# Fitting a nanobody to the roadblock dynein light chain

How do you cover a greasy patch of protein when its rim is studded with charges? That is the problem posed by this site on our target, the roadblock dynein light chain. A helix lies beside a sheet, exposing hydrophobic side chains among acidic, basic and polar neighbours. A binder has to push water off this surface without stranding the groups that need a partner.

Here is the target: LIVFLSCCSAEVEETLKRIQSQQGVQGIIIVNSEGIPIKTTLDNSSTVQYAGLIHQLVMKARSTVRDIDPQNDLTFLRVRSKKNEIMIAPDKDYFLIVIQNPSD

And here is the starting nanobody: EVQLVESGGGVVQPGGSLRLSCAASGFSIRNSMLYWYRQAAGIERELIASIVLGVMITYVDSVKGRFTISRDNSENTMYLQMNSLRAEDTGLYYCATLRLRREELVPVWGQGTLVTVSS

This is the structural model for those sequences.
């Protein structure tokens, strides 16, 4: 069982519900800078799996960008596969992870 | 310091158009969750439009087809194009974003810009 951090104003909850209801959105996960889920629209096991794996991927992508050019930084990561597309937006305070149907 | 400043409000006749701006400072809007709310007199603030990751856009039913949310990352500014304005669109318009404070996601609001639709 993961201990999720406390979240969110009613306005935040309404917005996430509206986005989750959009056609093609499979799930939304918000994690803090340490990879701990703050908010999710997925079940607990999926949330743990995505959060853990995505955190590792983001750290590697960030180090890669910085190793190629130390003056650069990762701002956005998109992973497209046969069954979905995962959009990852690292922010100073948190990572926004959106899982959606593949787009063309 | 995170700040949002709305502008572009004014008085317009029914059927008219206005374009609101929400200038952001202290953070990048590129990867943020951004919102437009409005508040008519005596009524709770209503979420009317949102844009997440610059591509995931929602609207409340009453503004669909009339309002368009957009952004300009180079100016760090979000916009709300309001067409076919009606008297019931009158109100104070706010933009907002989410920030993590003490392990809680909280909204940060602008001061608002007034839109008056009257003949």
């Amino acid at each position: 069982l993961i201990v999720f951090l406390s979240c969110c104003s009613a306005e935040v909850e309404e917005t996430l519900k509206r986005i989750q209801s959009q056609q093609g959105v499979q799930g939304i996960i918000i994690v803090n800078s340490e990879g701990i889920p703050i908010k999710t629209t997925l079940d607990n096991s999926s949330t743990v799996q995505y959060a853990g794996l995505i955190h590792q991927l983001v750290m590697k992508a960030r180090s890669t960008v910085r190793d190629i050019d130390p003056q650069n930084d990762l701002t956005f990561l998109r992973v497209r596969s046969k069954k979905n597309e995962i959009m990852i937006a690292p922010d100073k305070d948190y990572f926004l992870i959106v899982i959606q149907n593949p787009s063309d | 310091e995170v700040q949002l400043v709305e502008s572009g409000g004014g008085v317009v006749q029914p059927g008219g158009s206005l374009r609101l701006s929400c200038a952001a400072s202290g953070f990048s809007i590129r990867n943020s969750m951004l919102y437009w709310y409005r508040q008519a007199a005596g009524i709770e603030r209503e979420l009317i439009a949102s844009i997440v990751l610059g591509v995931m856009i929602t609207y409340v039913d009453s503004v669909k087809g009339r309002f368009t949310i957009s952004r300009d990352n180079s100016e760090n500014t979000m916009y709300l194009q309001m067409n076919s304005l009606r008297a019931e669109d009158t109100g104070l318009y706010y933009c907002a974003t989410l920030r993590l404070r003490r392990e809680e996601l909280v909204p940060v609001w602008g001061q608002g810009t007034l839109v008056t639709v009257s003949s």

Residues are numbered sequentially along each chain, rather than by an antibody convention. Every structure here is computed, and the effect of each substitution is inferred from the predicted interface rather than measured.

Each round compares a variant with the best design so far, which we call the parent. Substitutions are always in the binder.

## Round 1: N31Y

We begin in CDR1, where N31 hydrogen-bonds to the backbone of target T75 and rests against target F76 and A89. If N31Y is made, binding is predicted to be better, so this variant becomes the parent.

The tyrosine gives up the hydrogen bond and lies against target T75 and F76. Covering this loop with a broad ring is probably worth more than the polar contact.

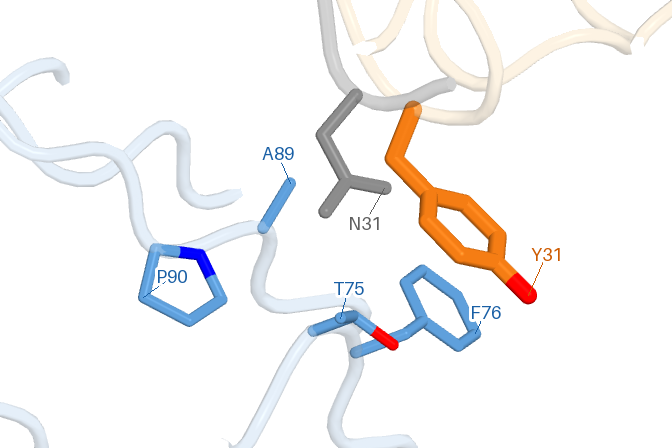
N31Y, with the old side chain in gray, the new one in orange, and target T75, F76, A89 and P90 in blue. The close-ups each come from a single predicted structure, whose polar contacts are dashed; the description keeps to bonds found in a majority of the models.

## Round 2: T58W, E103N and P107L

In CDR2, T58 touches target R18, I19 and Q22. In CDR3, E103 grazes target I38, and P107 has no lasting partner. One would expect the variant with T58W, E103N and P107L to bind more tightly than the parent, and all three carry forward.

W58 leans on target R18, N103 hydrogen-bonds to target N32, and L107 reaches E11, V12 and T15 on the target helix. That added coverage is a plausible reason, but we cannot divide the credit.

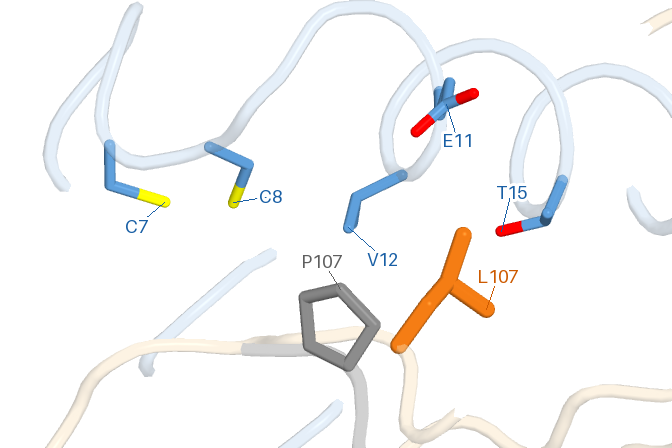
P107L beside target C7, C8, E11, V12 and T15.

## Round 3: W58A

Now W58A removes the ring that leans on target R18. With this substitution, the modelled complex seems about as tightly bound, and the parent stays.

Alanine still touches target R18, as well as Q22, and binder L47 also meets that arginine. Apparently the bulk of tryptophan adds little here.

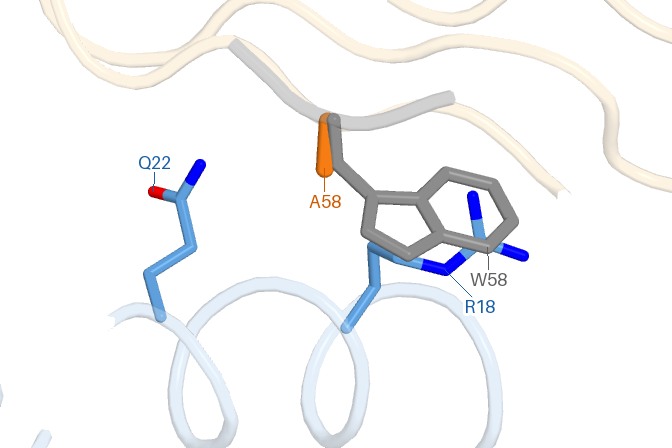
W58A beside target R18 and Q22.

## Round 4: W58D and L107F

W58D puts an acid in place of the ring on target R18, while L107F enlarges the side chain on target E11, V12 and T15. The pair is predicted to strengthen binding, and both enter the parent.

D58 forms a salt bridge with target R18, F107 covers target E11 and V12, and binder Y35 gains a hydrogen bond to target T15. Charge pairing and aromatic packing could each contribute.

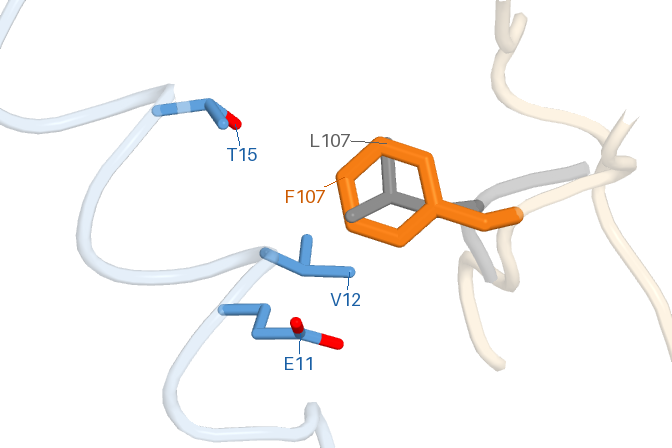
L107F beside target E11, V12 and T15.

## Round 5: L53W

In CDR2, L53 sits on M87, L96 and V98 of the target sheet. If L53W is made, binding is expected to be poorer, so leucine stays.

Tryptophan keeps those partners and adds target F76 and A89, but binder Y35 and Y59 lose their hydrogen bonds to the helix. Perhaps the large ring unseats the binder. Touching more residues need not mean fitting better.

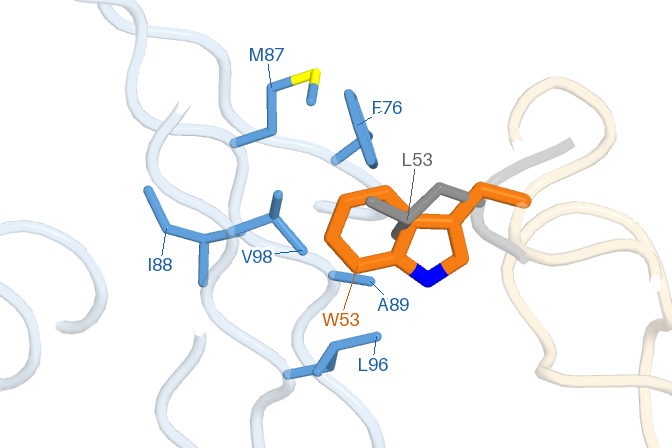
L53W among target F76, M87, A89, L96 and V98.

## Round 6: M56L

Further along CDR2, M56 contacts target I19, Q22 and V98. One would expect the M56L variant to bind about as tightly as the parent, which keeps its methionine.

The shorter leucine only brushes its surroundings, while binder V55 picks up target M87. That neighbour may make up the difference.

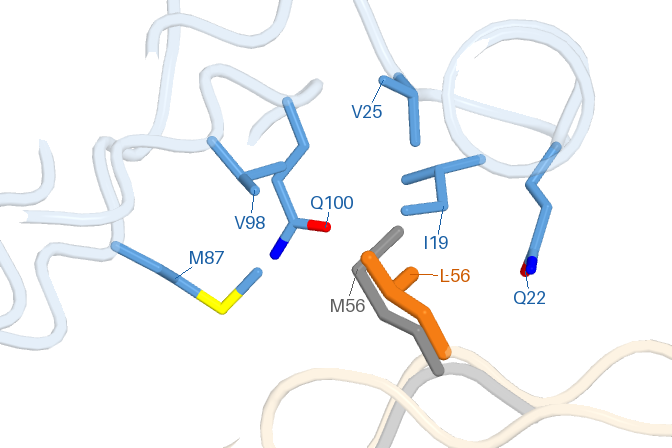
M56L among target I19, Q22, V25, M87, V98 and Q100.

## Round 7: S32A, M56L and R102G

M56L returns at the position facing target I19, Q22 and V98. It comes with S32A in CDR1 and R102G in CDR3, where neither original residue holds a stable contact. With all three, the predicted complex seems about as tightly bound, and none is kept.

L56 touches target V98, while A32 and G102 stay unengaged. A conservative swap and two changes away from the contacts presumably disturb little.

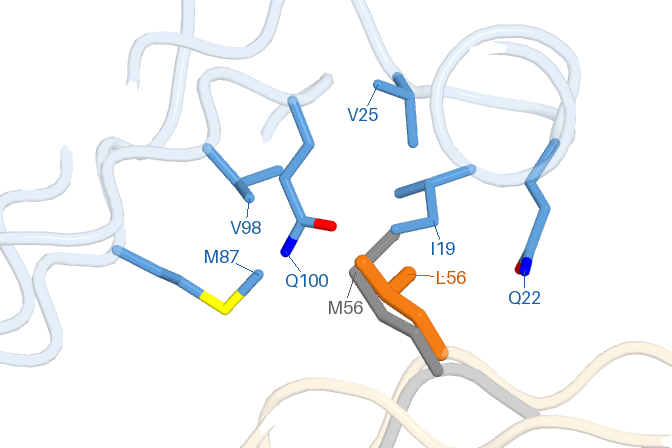
M56L in the triple variant, among target I19, Q22, V25, M87, V98 and Q100.

## Round 8: M56W, L100K and E104W

M56W enlarges that same methionine. In CDR3, L100K replaces a leucine lying on target N32, I38, D93 and Y94, and E104W replaces a glutamate touching target C7. Together they greatly weaken predicted binding, and the parent stands.

Both tryptophans find extra partners, and K100 makes a backbone hydrogen bond to target D93. However, binder Y35 loses its hydrogen bond to target T15, and binder R45 its salt bridge to target E11. Crowding or partial burial of the lysine might be responsible, though no single substitution can be blamed.

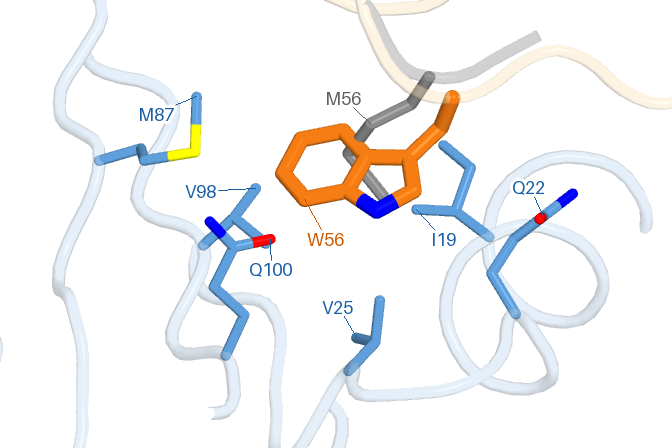
M56W among target I19, Q22, V25, M87, V98 and Q100.

## Round 9: L100F

Next, L100F alone changes the leucine on target N32, I38, D93 and Y94. If it is made, computed binding is poorer, so we keep leucine.

Phenylalanine touches the same residues, but binder N103 loses its hydrogen bond to target N32. The rigid ring may disturb the loop while reaching nothing new.

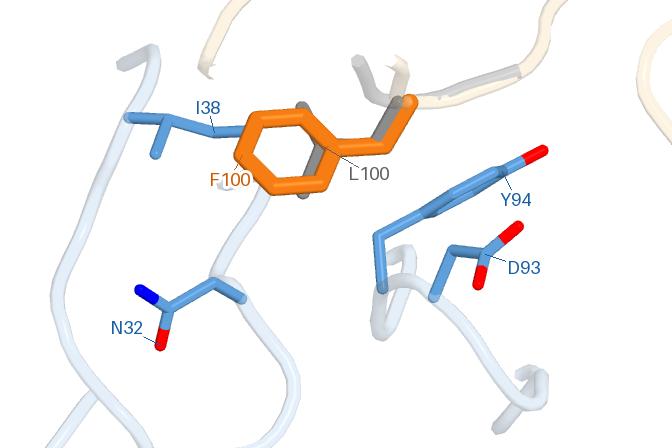
L100F beside target N32, I38, D93 and Y94.

## Round 10: F107E

F107E trades the CDR3 ring on target E11 and V12 for a carboxylate. One would expect this variant to bind far more weakly than the parent, and it is set aside.

E107 still touches target V12, but brings its negative charge close to target E11, whose salt bridge with binder R45 disappears. Repulsion probably compounds the loss of hydrophobic surface.

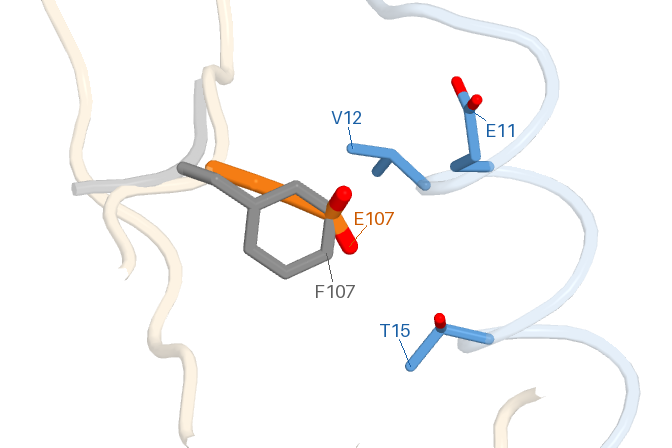
F107E beside target E11, V12 and T15.

## Round 11: Y31L

Back in CDR1, Y31 lies across target T75 and F76. With Y31L, the modelled complex seems more loosely bound, so tyrosine remains.

Leucine holds on to target F76 alone. Being hydrophobic appears insufficient without the reach and flat face of the ring.

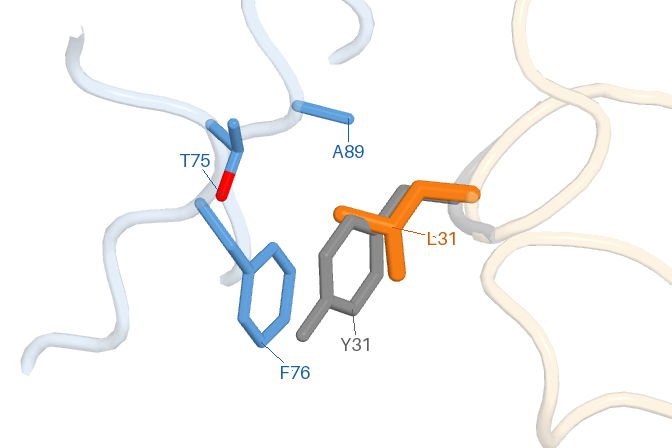
Y31L beside target T75, F76 and A89.

## Round 12: Y31N

Y31N puts the starting asparagine in place of the ring on target T75 and F76. It is predicted to weaken binding, and the parent is unchanged.

Asparagine hydrogen-bonds to the backbone of target T75 and P90 and touches target A89. As in round 1, the ring ranks higher, possibly because these bonds merely replace ones made with water.

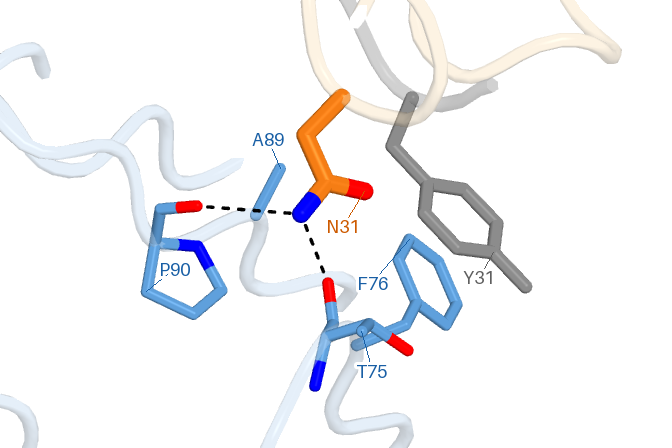
Y31N beside target T75, F76, A89 and P90.

## Round 13: E104V

In CDR3, E104 touches C7 in a target loop. If E104V is made, predicted binding is comparable, and glutamate stays.

Valine makes the same contact, which suggests that the charge here matters little.

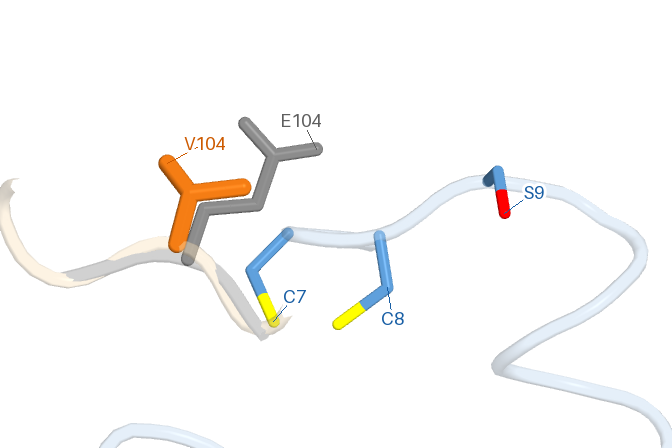
E104V beside target C7, C8 and S9.

## Round 14: Y35P

At the end of CDR1, Y35 both rests on and hydrogen-bonds to target T15. One would expect the Y35P variant to bind more tightly than the parent, which it replaces.

Proline scarcely reaches target T15, but binder M33 now does. Binder Y37 hydrogen-bonds to the backbone of target E11, and binder L47 meets target E14, while salt bridges to target E11 and D93 are lost. Removing the ring may let the helix settle differently, although these mixed changes do not clearly explain the gain.

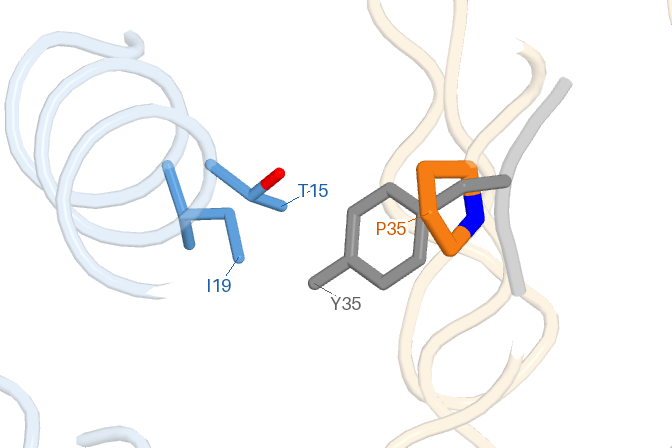
Y35P beside target T15 and I19.

## Round 15: R99Y and F107Q

In CDR3, R99 forms a salt bridge with target D91, and F107 now covers target E11, V12 and T15. With R99Y and F107Q, the predicted complex seems much more loosely bound, and neither is kept.

Y99 finds no stable partner, Q107 misses target T15, and binder L98 loses its backbone hydrogen bond to target Y94. Losing the charge pair, the ring at 107, or both could account for this.

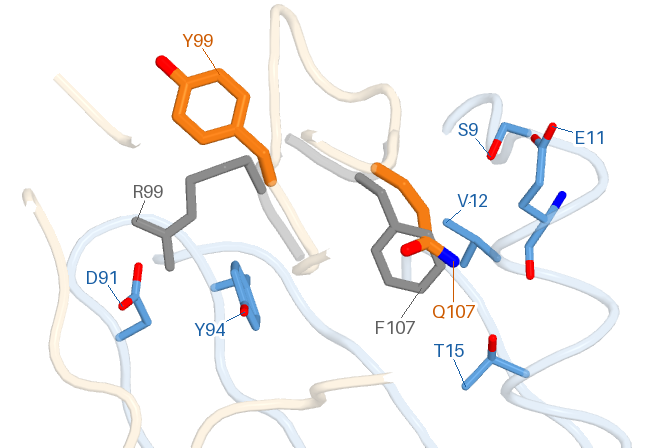
F107Q and R99Y with target S9, E11, V12, T15, D91 and Y94.

## Round 16: D58E and F107Y

D58E lengthens the acid paired with target R18, and F107Y adds a hydroxyl to the ring on target E11, V12 and T15. Together they are predicted to weaken binding, so the parent stays.

E58 hydrogen-bonds to target Q22 and Y107 to target T15, but the salt bridge to target R18 is gone. The longer acid may be poorly placed, or the hydroxyl costly to bury. This round cannot separate the two.

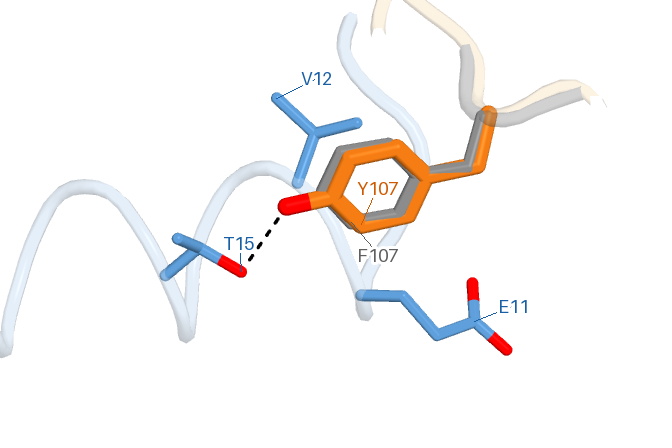
F107Y beside target E11, V12 and T15.

## Round 17: L98Y

In CDR3, L98 nestles against target V12 and Y94 and makes a backbone hydrogen bond to the latter. If L98Y is made, binding is expected to be far poorer, and leucine is retained.

Tyrosine touches target I30 and Y94, giving up both target V12 and the hydrogen bond. It is probably too large to sit where leucine does.

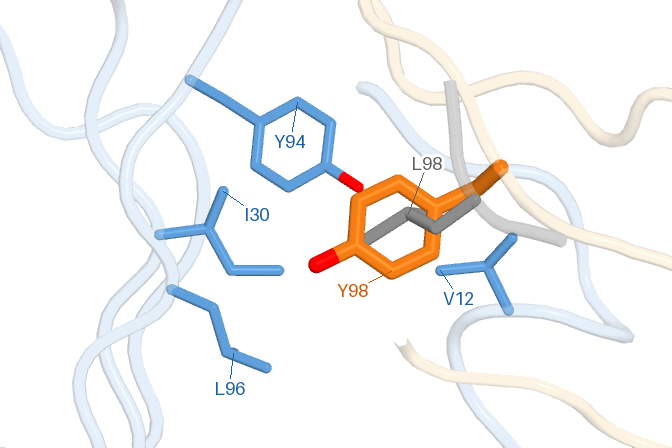
L98Y among target V12, I30, Y94 and L96.

## Round 18: S50K

In CDR2, little S50 only skims target T15. One would expect the S50K variant to bind more weakly than the parent, so serine stays.

Lysine reaches target R18 and I19 and hydrogen-bonds to target Q22. Meanwhile binder M56 comes off target I19, and binder D58 no longer packs against target R18. The lysine may crowd its neighbours while setting one positive charge beside another.

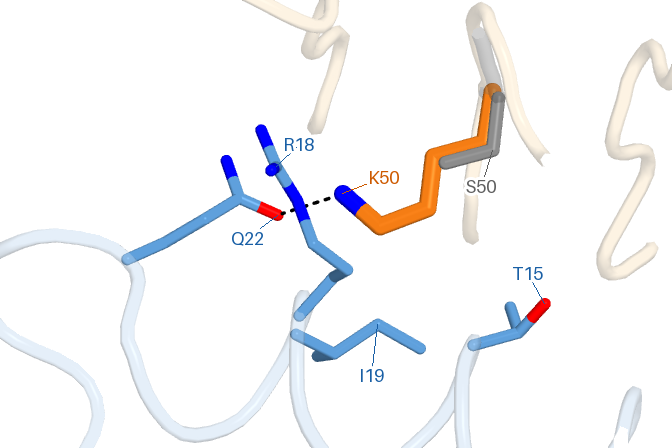
S50K beside target T15, R18, I19 and Q22.

## Round 19: N103D

In this parent, N103 of CDR3 makes only glancing contact with target C7 and I38. With N103D, the modelled complex seems about as tightly bound, and asparagine remains.

Aspartate is just as lightly engaged, so its charge probably stays in water.

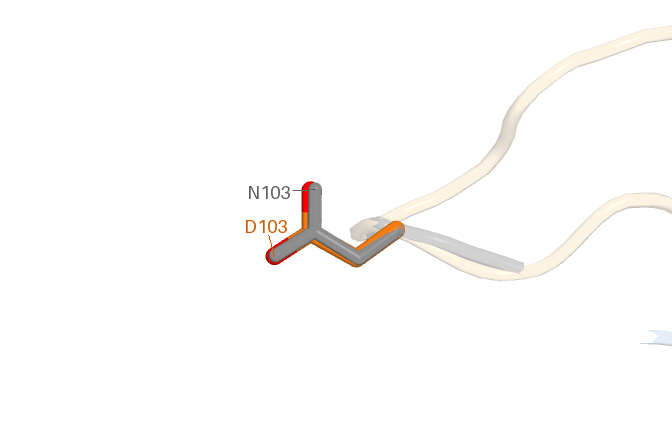
N103D, with no target residue close enough to be drawn.

## What this target wants from a binder

The best design overall is the round 14 variant: EVQLVESGGGVVQPGGSLRLSCAASGFSIRYSMLPWYRQAAGIERELIASIVLGVMIDYVDSVKGRFTISRDNSENTMYLQMNSLRAEDTGLYYCATLRLRRNELVFVWGQGTLVTVSS

It differs from the start by N31Y, Y35P, T58D, E103N and P107F. Its predicted binding is far better, and its interface is modelled with confidence.

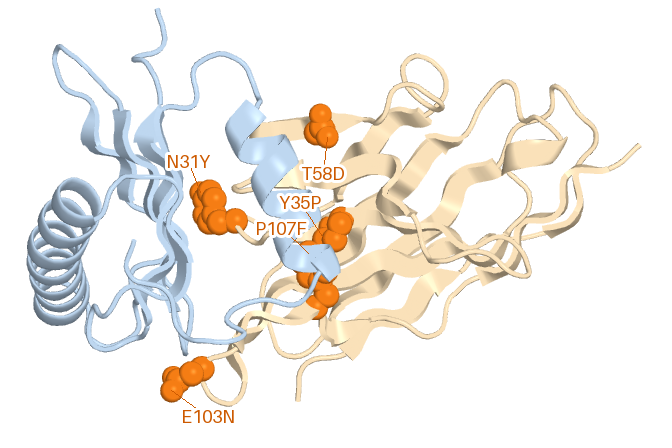
The whole final complex, with the target in pale blue, the binder in pale orange, and side chains that differ from the start as orange spheres.

So how do we cover that greasy patch? The predictions favor hydrophobic side chains of well-matched size. Binder leucines at 53, 98 and 100 carry much of the contact with the target sheet, and each outranks the larger aromatic tried in its place, most sharply at 98. Rings are favored elsewhere: tyrosine at binder position 31, across target T75 and F76, and phenylalanine at 107, against the helix. At binder position 35, proline outranks tyrosine, though no other small residue is tested.

Around the rim, the favored design pairs binder D58 with target R18 and binder R99 with target D91, although no round tests either bridge alone. There is some freedom too, since the binder tolerates leucine at 56, aspartate at 103 and valine at 104.

The predictions argue against an acid at binder position 107, next to target E11, and against lysine at 50, near target R18. They also disfavor extra bulk that comes at the cost of existing hydrogen bonds, especially the backbone bond from binder L98 to target Y94.